# Reading a nanobody interface through its substitutions

The target was an HTH arsR-type domain-containing protein from Mesorhizobium.

Target sequence: MDARVIKALACESRLKILDFLNWPELYFADVPNARQTGLTNKLICGRLGITQESVSLHMRWLTEARLVSATKVGTRVFYKRNEAGIDEAINSLCEILQKQP

Starting nanobody, numbered sequentially rather than by an antibody scheme: EVQLVESGGGLVQPGGSLRLSCAASGFTSRIGPMAWYRQAPGKGRELVAGISRAGYSIYADSVKGRFTISRDNAKNTLYLQMNSLRPEDTAVYYCAAYRLRPRDSGTLFDYWGQGTLVTVSS

The two are predicted to dock like this:
């Protein structure tokens, strides 16, 4: 198991950010196609009530752990779940715990 | 499957209170966030409040400070305490639940109740 995954998940704010990315239709119902497009730092900041700088740090933890991907379109960065990285993390945990996924 | 049944709707005077309940049954262990939506006549369905399994809640601006969402994970029940009710709160209120995403499917399921009518008028 990559220690970066465990460290990235060991933070309440980052767990909330993952929750936002899991269900954008709930948390960002007024943003069309948020699941397909992804969330910006500004959207996440608005929900968490913390600074954009703090959100940027959280997003770096999540992207370095490969749980989140970032896509730049023009001057904007959009964040989404990284399904491949999440699958790798789940598979690694199942191997460590001797359990089928 | 999951079945959602709302209760607690009714007629109430402006300034009054109601408590809505939504009982979930079936394969409830896979339920993620839950939410209340409402639909007034001739209007679209709008989010009122949502709550994660961990208890993190969100509210529409129009109801902040007046409504409180809560859930009892052991009973698989969602609540909406509605205080200081106004005529513009008149709507059919719907309970919704989002299923935890299956690892390999990519499919997001959502479940809806039948609705309960709330009427706020003199």
């Amino acid at each position: 198991m990559d220690a970066r995954v465990i460290k990235a998940l060991a933070c309440e704010s980052r767990l909330k950010i993952l929750d936002f990315l899991n269900w954008p239709e709930l948390y960002f119902a007024d943003v069309p196609n948020a699941r397909q497009t992804g969330l910006t730092n500004k959207l996440i900041c608005g929900r968490l009530g913390i600074t954009q700088e703090s959100v940027s740090l959280h997003m770096r933890w999540l992207t370095e752990a490969r749980l989140v991907s970032a896509t730049k379109v023009g001057t904007r960065v959009f964040y989404k779940r990284n399904e491949a990285g999440i699958d790798e993390a789940i598979n690694s945990l199942c191997e460590i715990l001797q359990k089928q996924p | 499957e999951v079945q959602l049944v709302e209760s607690g709707g009714g007629l109430v005077q402006p300034g009054g209170s109601l408590r809505l309940s939504c009982a979930a049954s079936g394969f409830t262990s896979r339920i993620g966030p839950m939410a209340w939506y409402r639909q007034a006549p001739g209007k679209g369905r709008e989010l009122v409040a949502g709550i994660s399994r961990a208890g993190y809640s969100i509210y529409a601006d129009s109801v902040k400070g007046r409504f409180t969402i809560s859930r009892d994970n052991a009973k698989n029940t969602l609540y909406l305490q509605m205080n200081s009710l106004r005529p513009e709160d008149t709507a059919v209120y719907y309970c919704a639940a989002y299923r935890l995403r299956p690892r390999d499917s990519g499919t997001l399921f959502d479940y809806w109740g039948q609705g309960t009518l709330v009427t706020v008028s003199s």

All structures and binding outcomes described here were predicted by computation, and none was measured.

## 1. L108->I

Binder residue L108, in CDR3, only grazed target E25 and R35. The predicted outcome of L108->I was a gain in binding, and this variant became the parent sequence.

I108 packed against target W23 and R35. Isoleucine is the same size as leucine but branches closer to the backbone, so the gain probably came from a shape that, in this loop, met the tryptophan ring better.

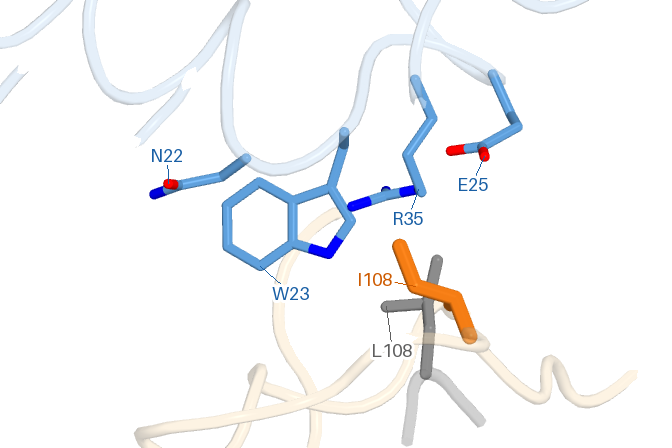
L108->I is shown with the old side chain in gray, the new one in orange and target N22, W23, E25 and R35 in blue. In every panel, a dashed line is a polar contact in that particular model; the text follows the consensus of the predictions, so the two can differ.

## 2. Y56->K

In the binder's CDR2, Y56 lay against target K16. The likely effect of Y56->K, as modelled, was weaker binding, so the parent sequence was kept.

K56 rested on target Y27 instead, and binder L47 picked up a contact with target A29. An aromatic ring can cover the hydrocarbon stem of a lysine, whereas a second lysine offers less surface and a like charge, which may explain the move away from target K16.

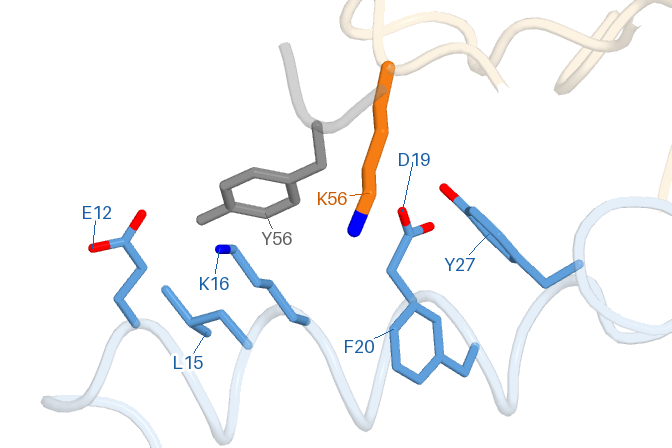
Y56->K is shown with target K16, D19, F20 and Y27.

## 3. Y56->E

This substitution put an acid in place of the same binder tyrosine, which had leaned on target K16. For the binder in complex with the target, Y56->E was predicted to be an affinity-reducing change, and it was not retained.

E56 made only slight contact with target K16, D19 and Y27. Although glutamate could in principle pair with the lysine, no salt bridge appeared. With both charges faring poorly, the position seemed to need the packing surface of a ring.

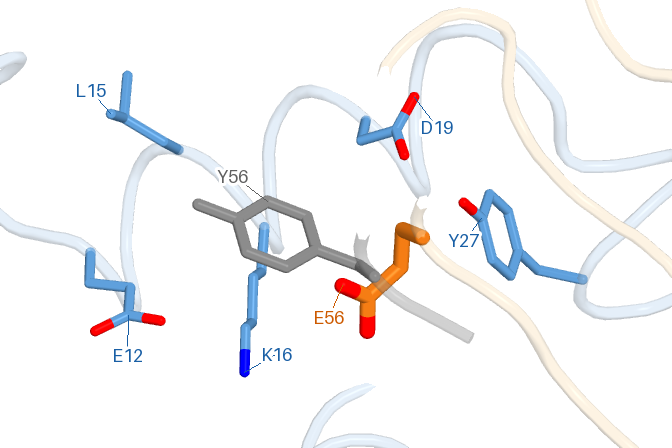
Y56->E is shown near target K16, D19 and Y27.

## 4. S52->Y, R101->V and I108->D

Binder S52, in CDR2, lightly touched target D19 and Y27. In CDR3, R101 hydrogen-bonded to the backbone of target N22 and lay against target R81, close to the like charges of both R81 and R35. Binder I108 rested on target W23 and R35. Under the three substitutions, computed affinity moved sharply downward, and the parent sequence stood.

The variant could not be placed reliably on the target. Crowding at 52, a lost hydrogen bond at 101 and a charge at the hydrophobic 108 contact were all plausible causes, but their effects could not be separated.

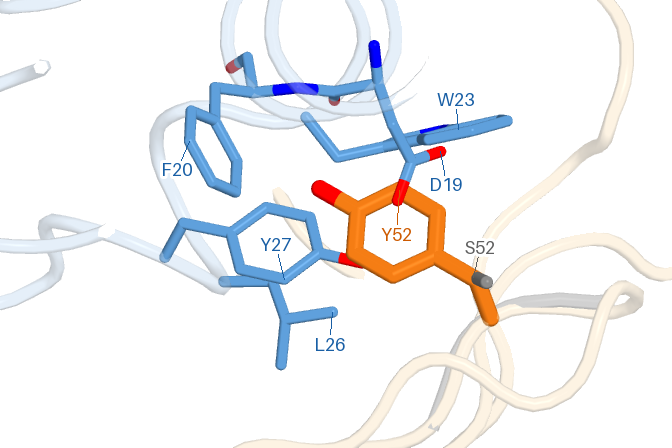
S52->Y is shown with the variant laid onto the earlier design's pose, beside target D19, F20, W23, L26 and Y27.

## 5. D104->R

Binder D104, in CDR3, had no lasting contact with the target. When D104->R was introduced into the parent sequence, predicted binding was essentially unchanged, and the substitution was not kept.

R104 merely brushed target E83. Tolerance of a full charge reversal suggested that this side chain mostly faced solvent.

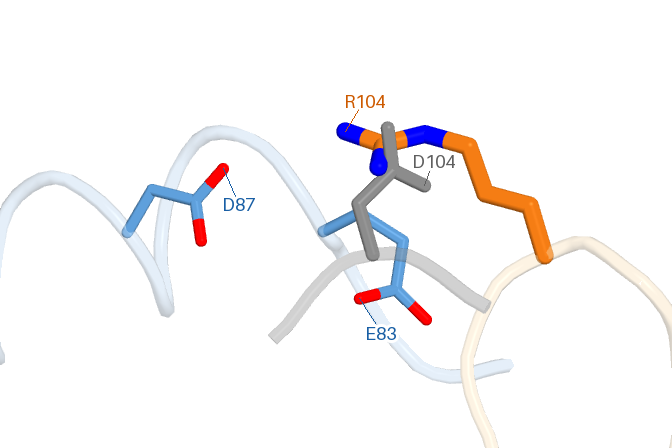
D104->R is shown with the old binder laid onto the new pose, near target E83 and D87.

## 6. S52->R

Binder S52, at the edge of contact with target D19 and Y27, was now changed alone. Following S52->R, the binder was expected to bind far less tightly, and the variant was set aside.

No dependable bound arrangement emerged. Arginine might seem a natural partner for target D19, but it probably needed much more room than the serine had occupied.

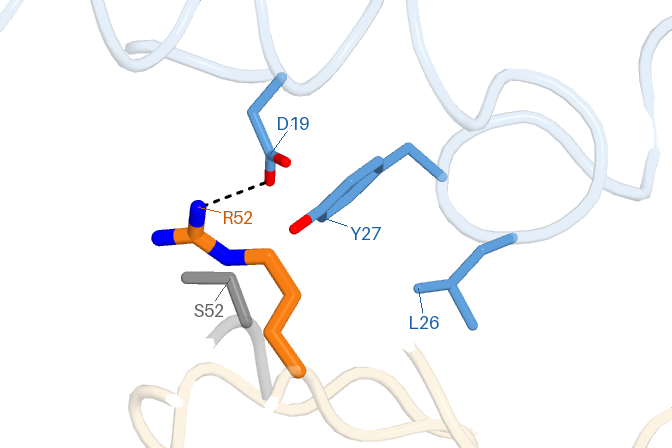
S52->R is shown with target D19, L26 and Y27.

## 7. Y98->V

In the binder's CDR3, Y98 packed against target W23 and L26. The computed outcome of Y98->V was no real change in binding, so the parent sequence kept its tyrosine.

V98 still met target W23 but no longer reached L26, and the binder shifted its position. The large ring was apparently dispensable here.

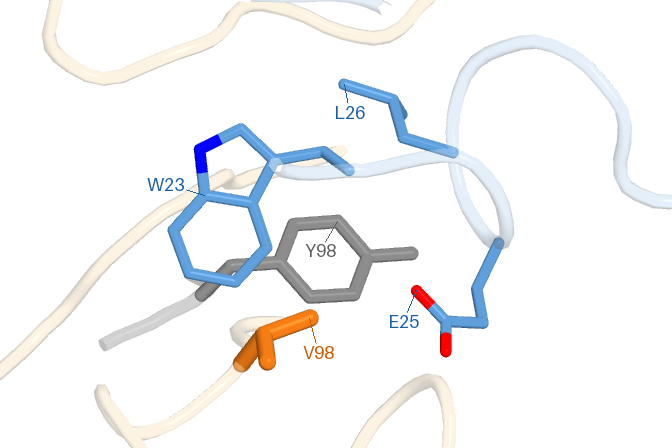
Y98->V is shown beside target W23, E25 and L26.

## 8. L100->Q

Binder L100, also in CDR3, sat against target W23. The predicted effect of L100->Q was stronger binding, and this variant, carrying I108 and Q100, became the parent sequence.

Q100 hardly touched target W23, and the binder settled differently. The reduced contact did not itself explain the gain. Possibly, giving up a hydrophobic contact here let other parts of the interface fit better.

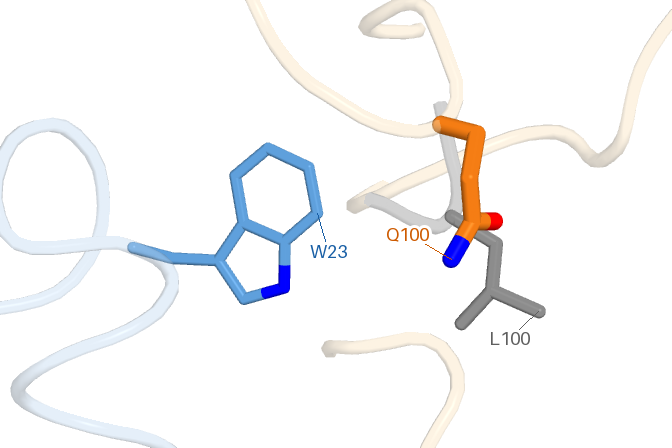
L100->Q is shown next to target W23.

## 9. Y56->F, R99->W and Q100->L

In the new parent sequence, Y56 hydrogen-bonded to target E12 and packed against E12, L15, K16 and D19 of the target helix. Binder R99 and Q100, in CDR3, both skimmed target W23. For the modelled complex, the combined substitutions were an affinity-reducing change, and the variant was dropped.

The pose moved, leaving F56 on target L15 and K16 and binder W99 without a stable partner. Binder L100 packed against target W23, and binder I108 gained contact with target R35. Losing the hydrogen bond and undoing the previous substitution could both have contributed, but this variant alone could not assign the blame.

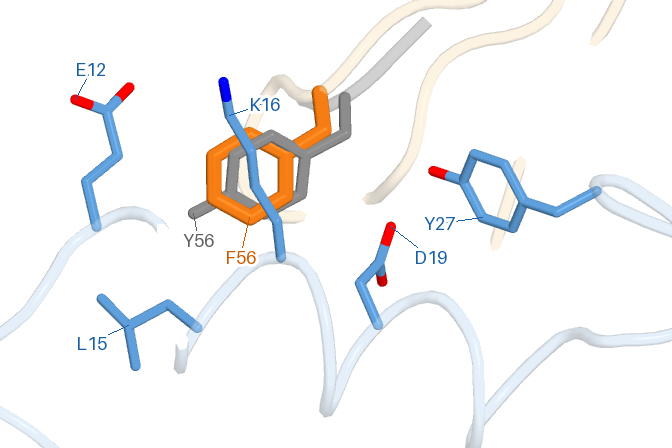
Y56->F, from the triple variant, is shown with target E12, L15, K16, D19 and Y27.

## 10. Y56->F

Made alone, this substitution removed only the hydroxyl of binder Y56, the residue that bonded to target E12 and lay along L15, K16 and D19. Under Y56->F, predicted affinity moved downward, and the parent sequence was unchanged.

F56 kept target L15 and K16 but lost E12 and D19. The binder shifted, and its I108 again met target R35. In this parent sequence, the hydroxyl probably helped hold the ring along the helix.

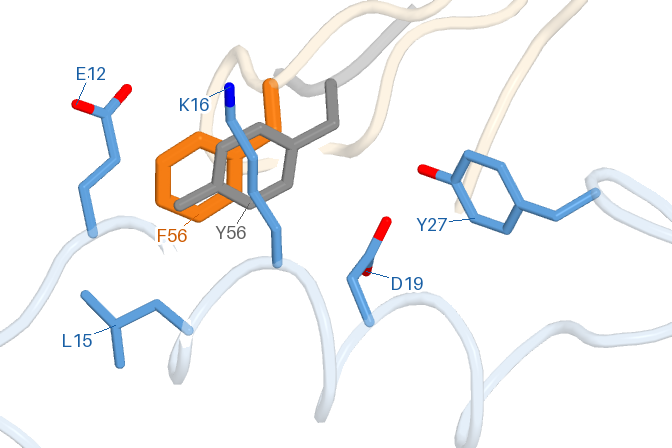
The single substitution Y56->F is shown with target E12, L15, K16, D19 and Y27.

## 11. Y56->K

Lysine was tried again at binder position 56, where the tyrosine now engaged target E12, L15, K16 and D19. When Y56->K was introduced into this parent sequence, modelled binding was greatly weakened, and the variant was discarded.

The prediction gave no trustworthy placement. The loss was larger than in variant 2, perhaps because more of the interface now depended on the ring.

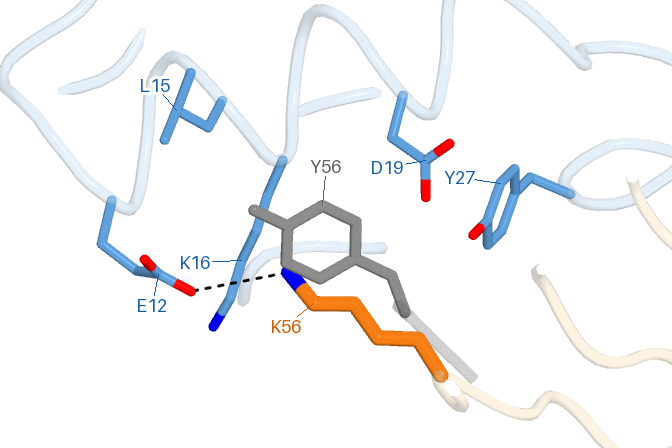
Y56->K is shown among target E12, L15, K16, D19 and Y27.

## 12. Q100->M

Binder Q100 made only glancing contact with target W23. Following Q100->M, the binder was predicted to bind less tightly, so glutamine stayed.

M100 packed against target N22, W23 and R81. As the pose changed, binder Y56 left target D19, met target F20 and Y27, and hydrogen-bonded to the backbone of target R47. Like leucine, methionine may have drawn the binder into a less favorable position despite making more local contact.

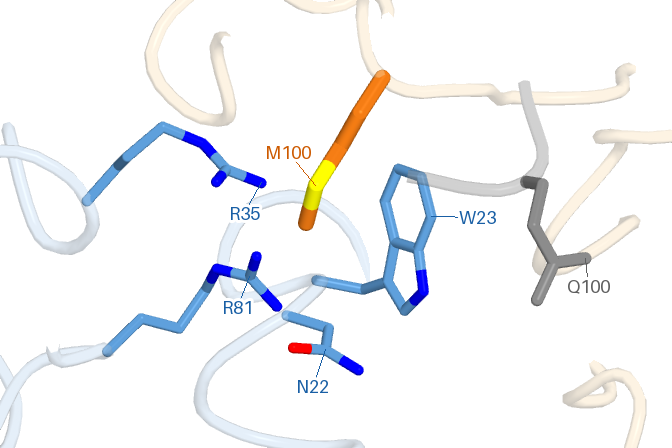
Q100->M is shown with the old binder laid onto the new pose, near target N22, W23, R35 and R81.

## 13. S105->Q

In the binder's CDR3, S105 formed a hydrogen bond with target Q36. The expected outcome of S105->Q was no real change in binding, and the parent sequence was retained.

Q105 lost that bond and only brushed target E25 and R35. The bond was probably worth little, as is common where water can replace either partner.

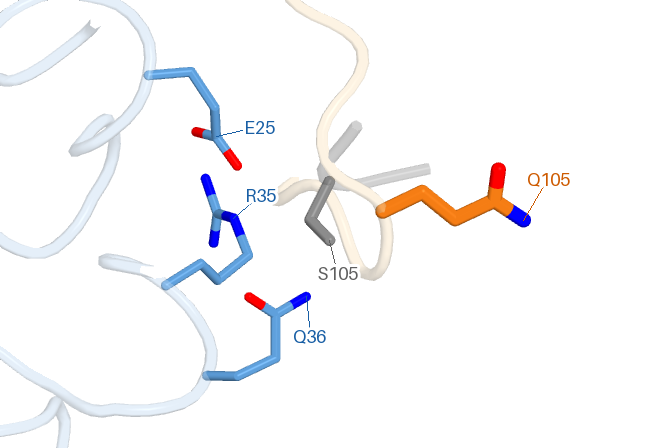
S105->Q is shown with target E25, R35 and Q36.

## 14. R99->W

Binder R99 scarcely reached target W23. The likely effect of R99->W, according to the prediction, was weaker binding, and arginine was kept.

W99 engaged target W23 no better, and the binder moved. Its Y37 and Y98 gained packing with target L26, and its Q100 with target W23. However, binder S52 lost a hydrogen bond to target D19, binder Y56 lost its packing there, and binder I58 left target L26. The bulky ring seemed to act indirectly, at the expense of these CDR2 contacts.

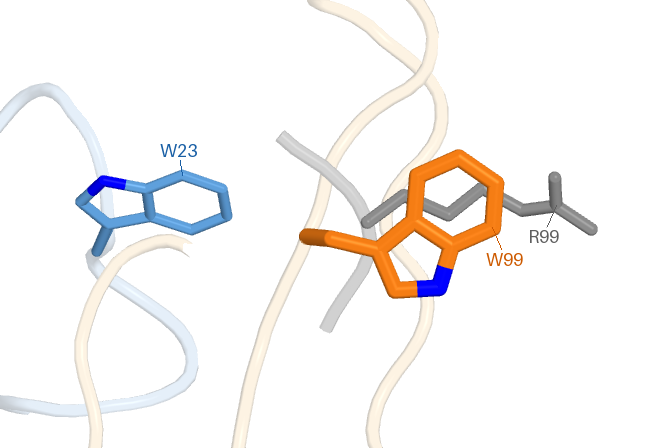
R99->W is shown beside target W23.

## 15. Y56->F, Y98->P and I108->L

Binder Y56 bonded to target E12 and covered E12, L15, K16 and D19. Binder Y98 rested on target W23, while binder I108 by now only grazed target E25 and A29. For the binder in complex with the target, the three substitutions were predicted to be an affinity-enhancing change, and all were carried forward.

F56 packed against target L15, K16 and D19 and made a backbone hydrogen bond to target Y27. Binder P98 had no persistent contact, whereas binder L108 lay against target W23, E25 and L26.

Y56->F alone had lowered predicted binding, and leucine at 108 had earlier ranked below isoleucine, so context mattered. Proline may have reshaped CDR3 or freed space for L108, but no single substitution could be credited.

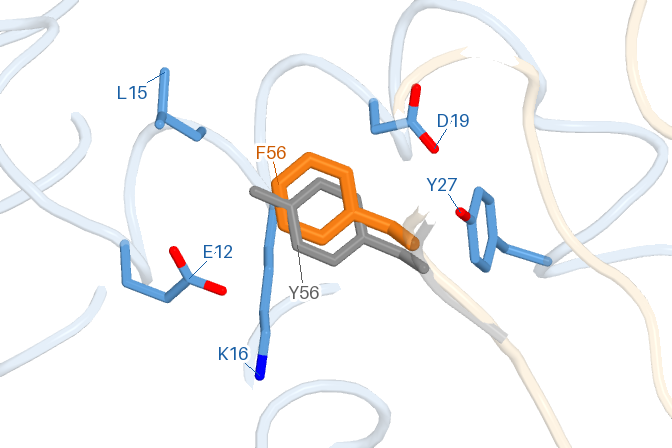
Y56->F, made together with Y98->P and I108->L, is shown with target E12, L15, K16, D19 and Y27.

## 16. P33->R

In the binder's CDR1, P33 nestled against target W23 and L26. Under P33->R, computed affinity moved steeply downward, and proline was retained.

No convincing complex was predicted. A long, charged side chain probably could not fit where the compact, nonpolar ring had been, and losing proline may also have loosened the loop.

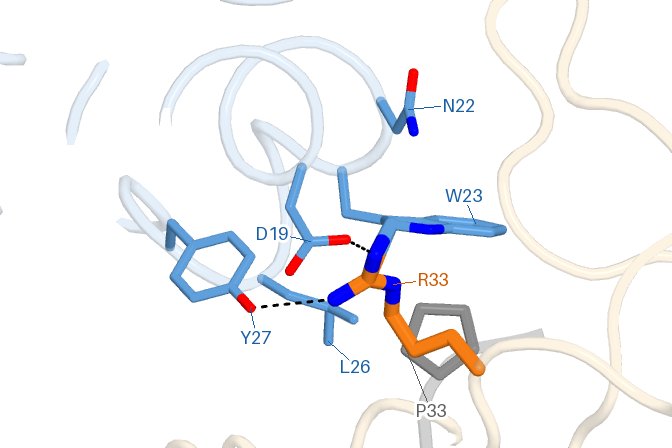
P33->R is shown with target D19, N22, W23, L26 and Y27.

## What the predictions favored

Variant 15 was the best design overall, with predicted binding far better than that of the starting nanobody. Its net substitutions were Y56->F, Y98->P and L100->Q, since position 108 had returned to leucine.

Final sequence: EVQLVESGGGLVQPGGSLRLSCAASGFTSRIGPMAWYRQAPGKGRELVAGISRAGFSIYADSVKGRFTISRDNAKNTLYLQMNSLRPEDTAVYYCAAPRQRPRDSGTLFDYWGQGTLVTVSS

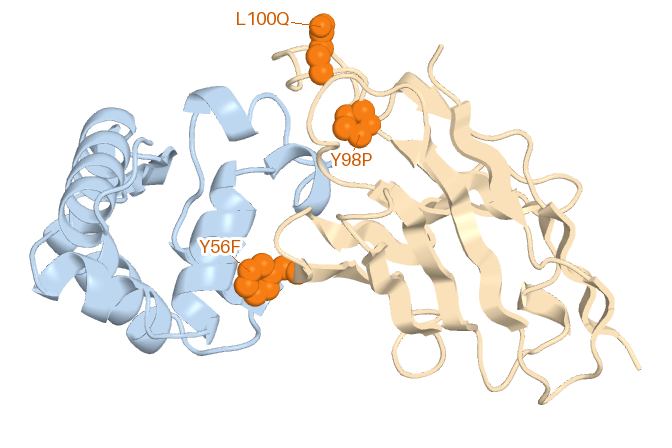
The whole final complex is shown with the target in pale blue, the binder in pale orange and the side chains that differ from the start as orange spheres.

The confidently predicted final interface rested on binder positions 33, 52, 56, 58 and 108. Around target W23 and L26, the predictions favored nonpolar side chains: proline at 33 and a branched aliphatic residue at 108, with the choice of leucine or isoleucine depending on the surrounding sequence. Binder I58 added packing against target L26, Y27 and R47, although it was never varied.

Along target L15, K16 and D19, the predictions favored an aromatic ring at binder position 56 and a small serine at 52, able to hydrogen-bond to the aspartate. Phenylalanine at 56 came out ahead of tyrosine only in company with P98 and L108. Binder position 100 did better with polar glutamine than with leucine or methionine, position 98 did not need an aromatic ring, and 104 and 105 tolerated the substitutions tried.

The predictions argued against a charge at binder position 56, arginine at 33 or 52, and tryptophan at 99. They also disfavored extra CDR3 packing when it came at the cost of CDR2's contact with target D19.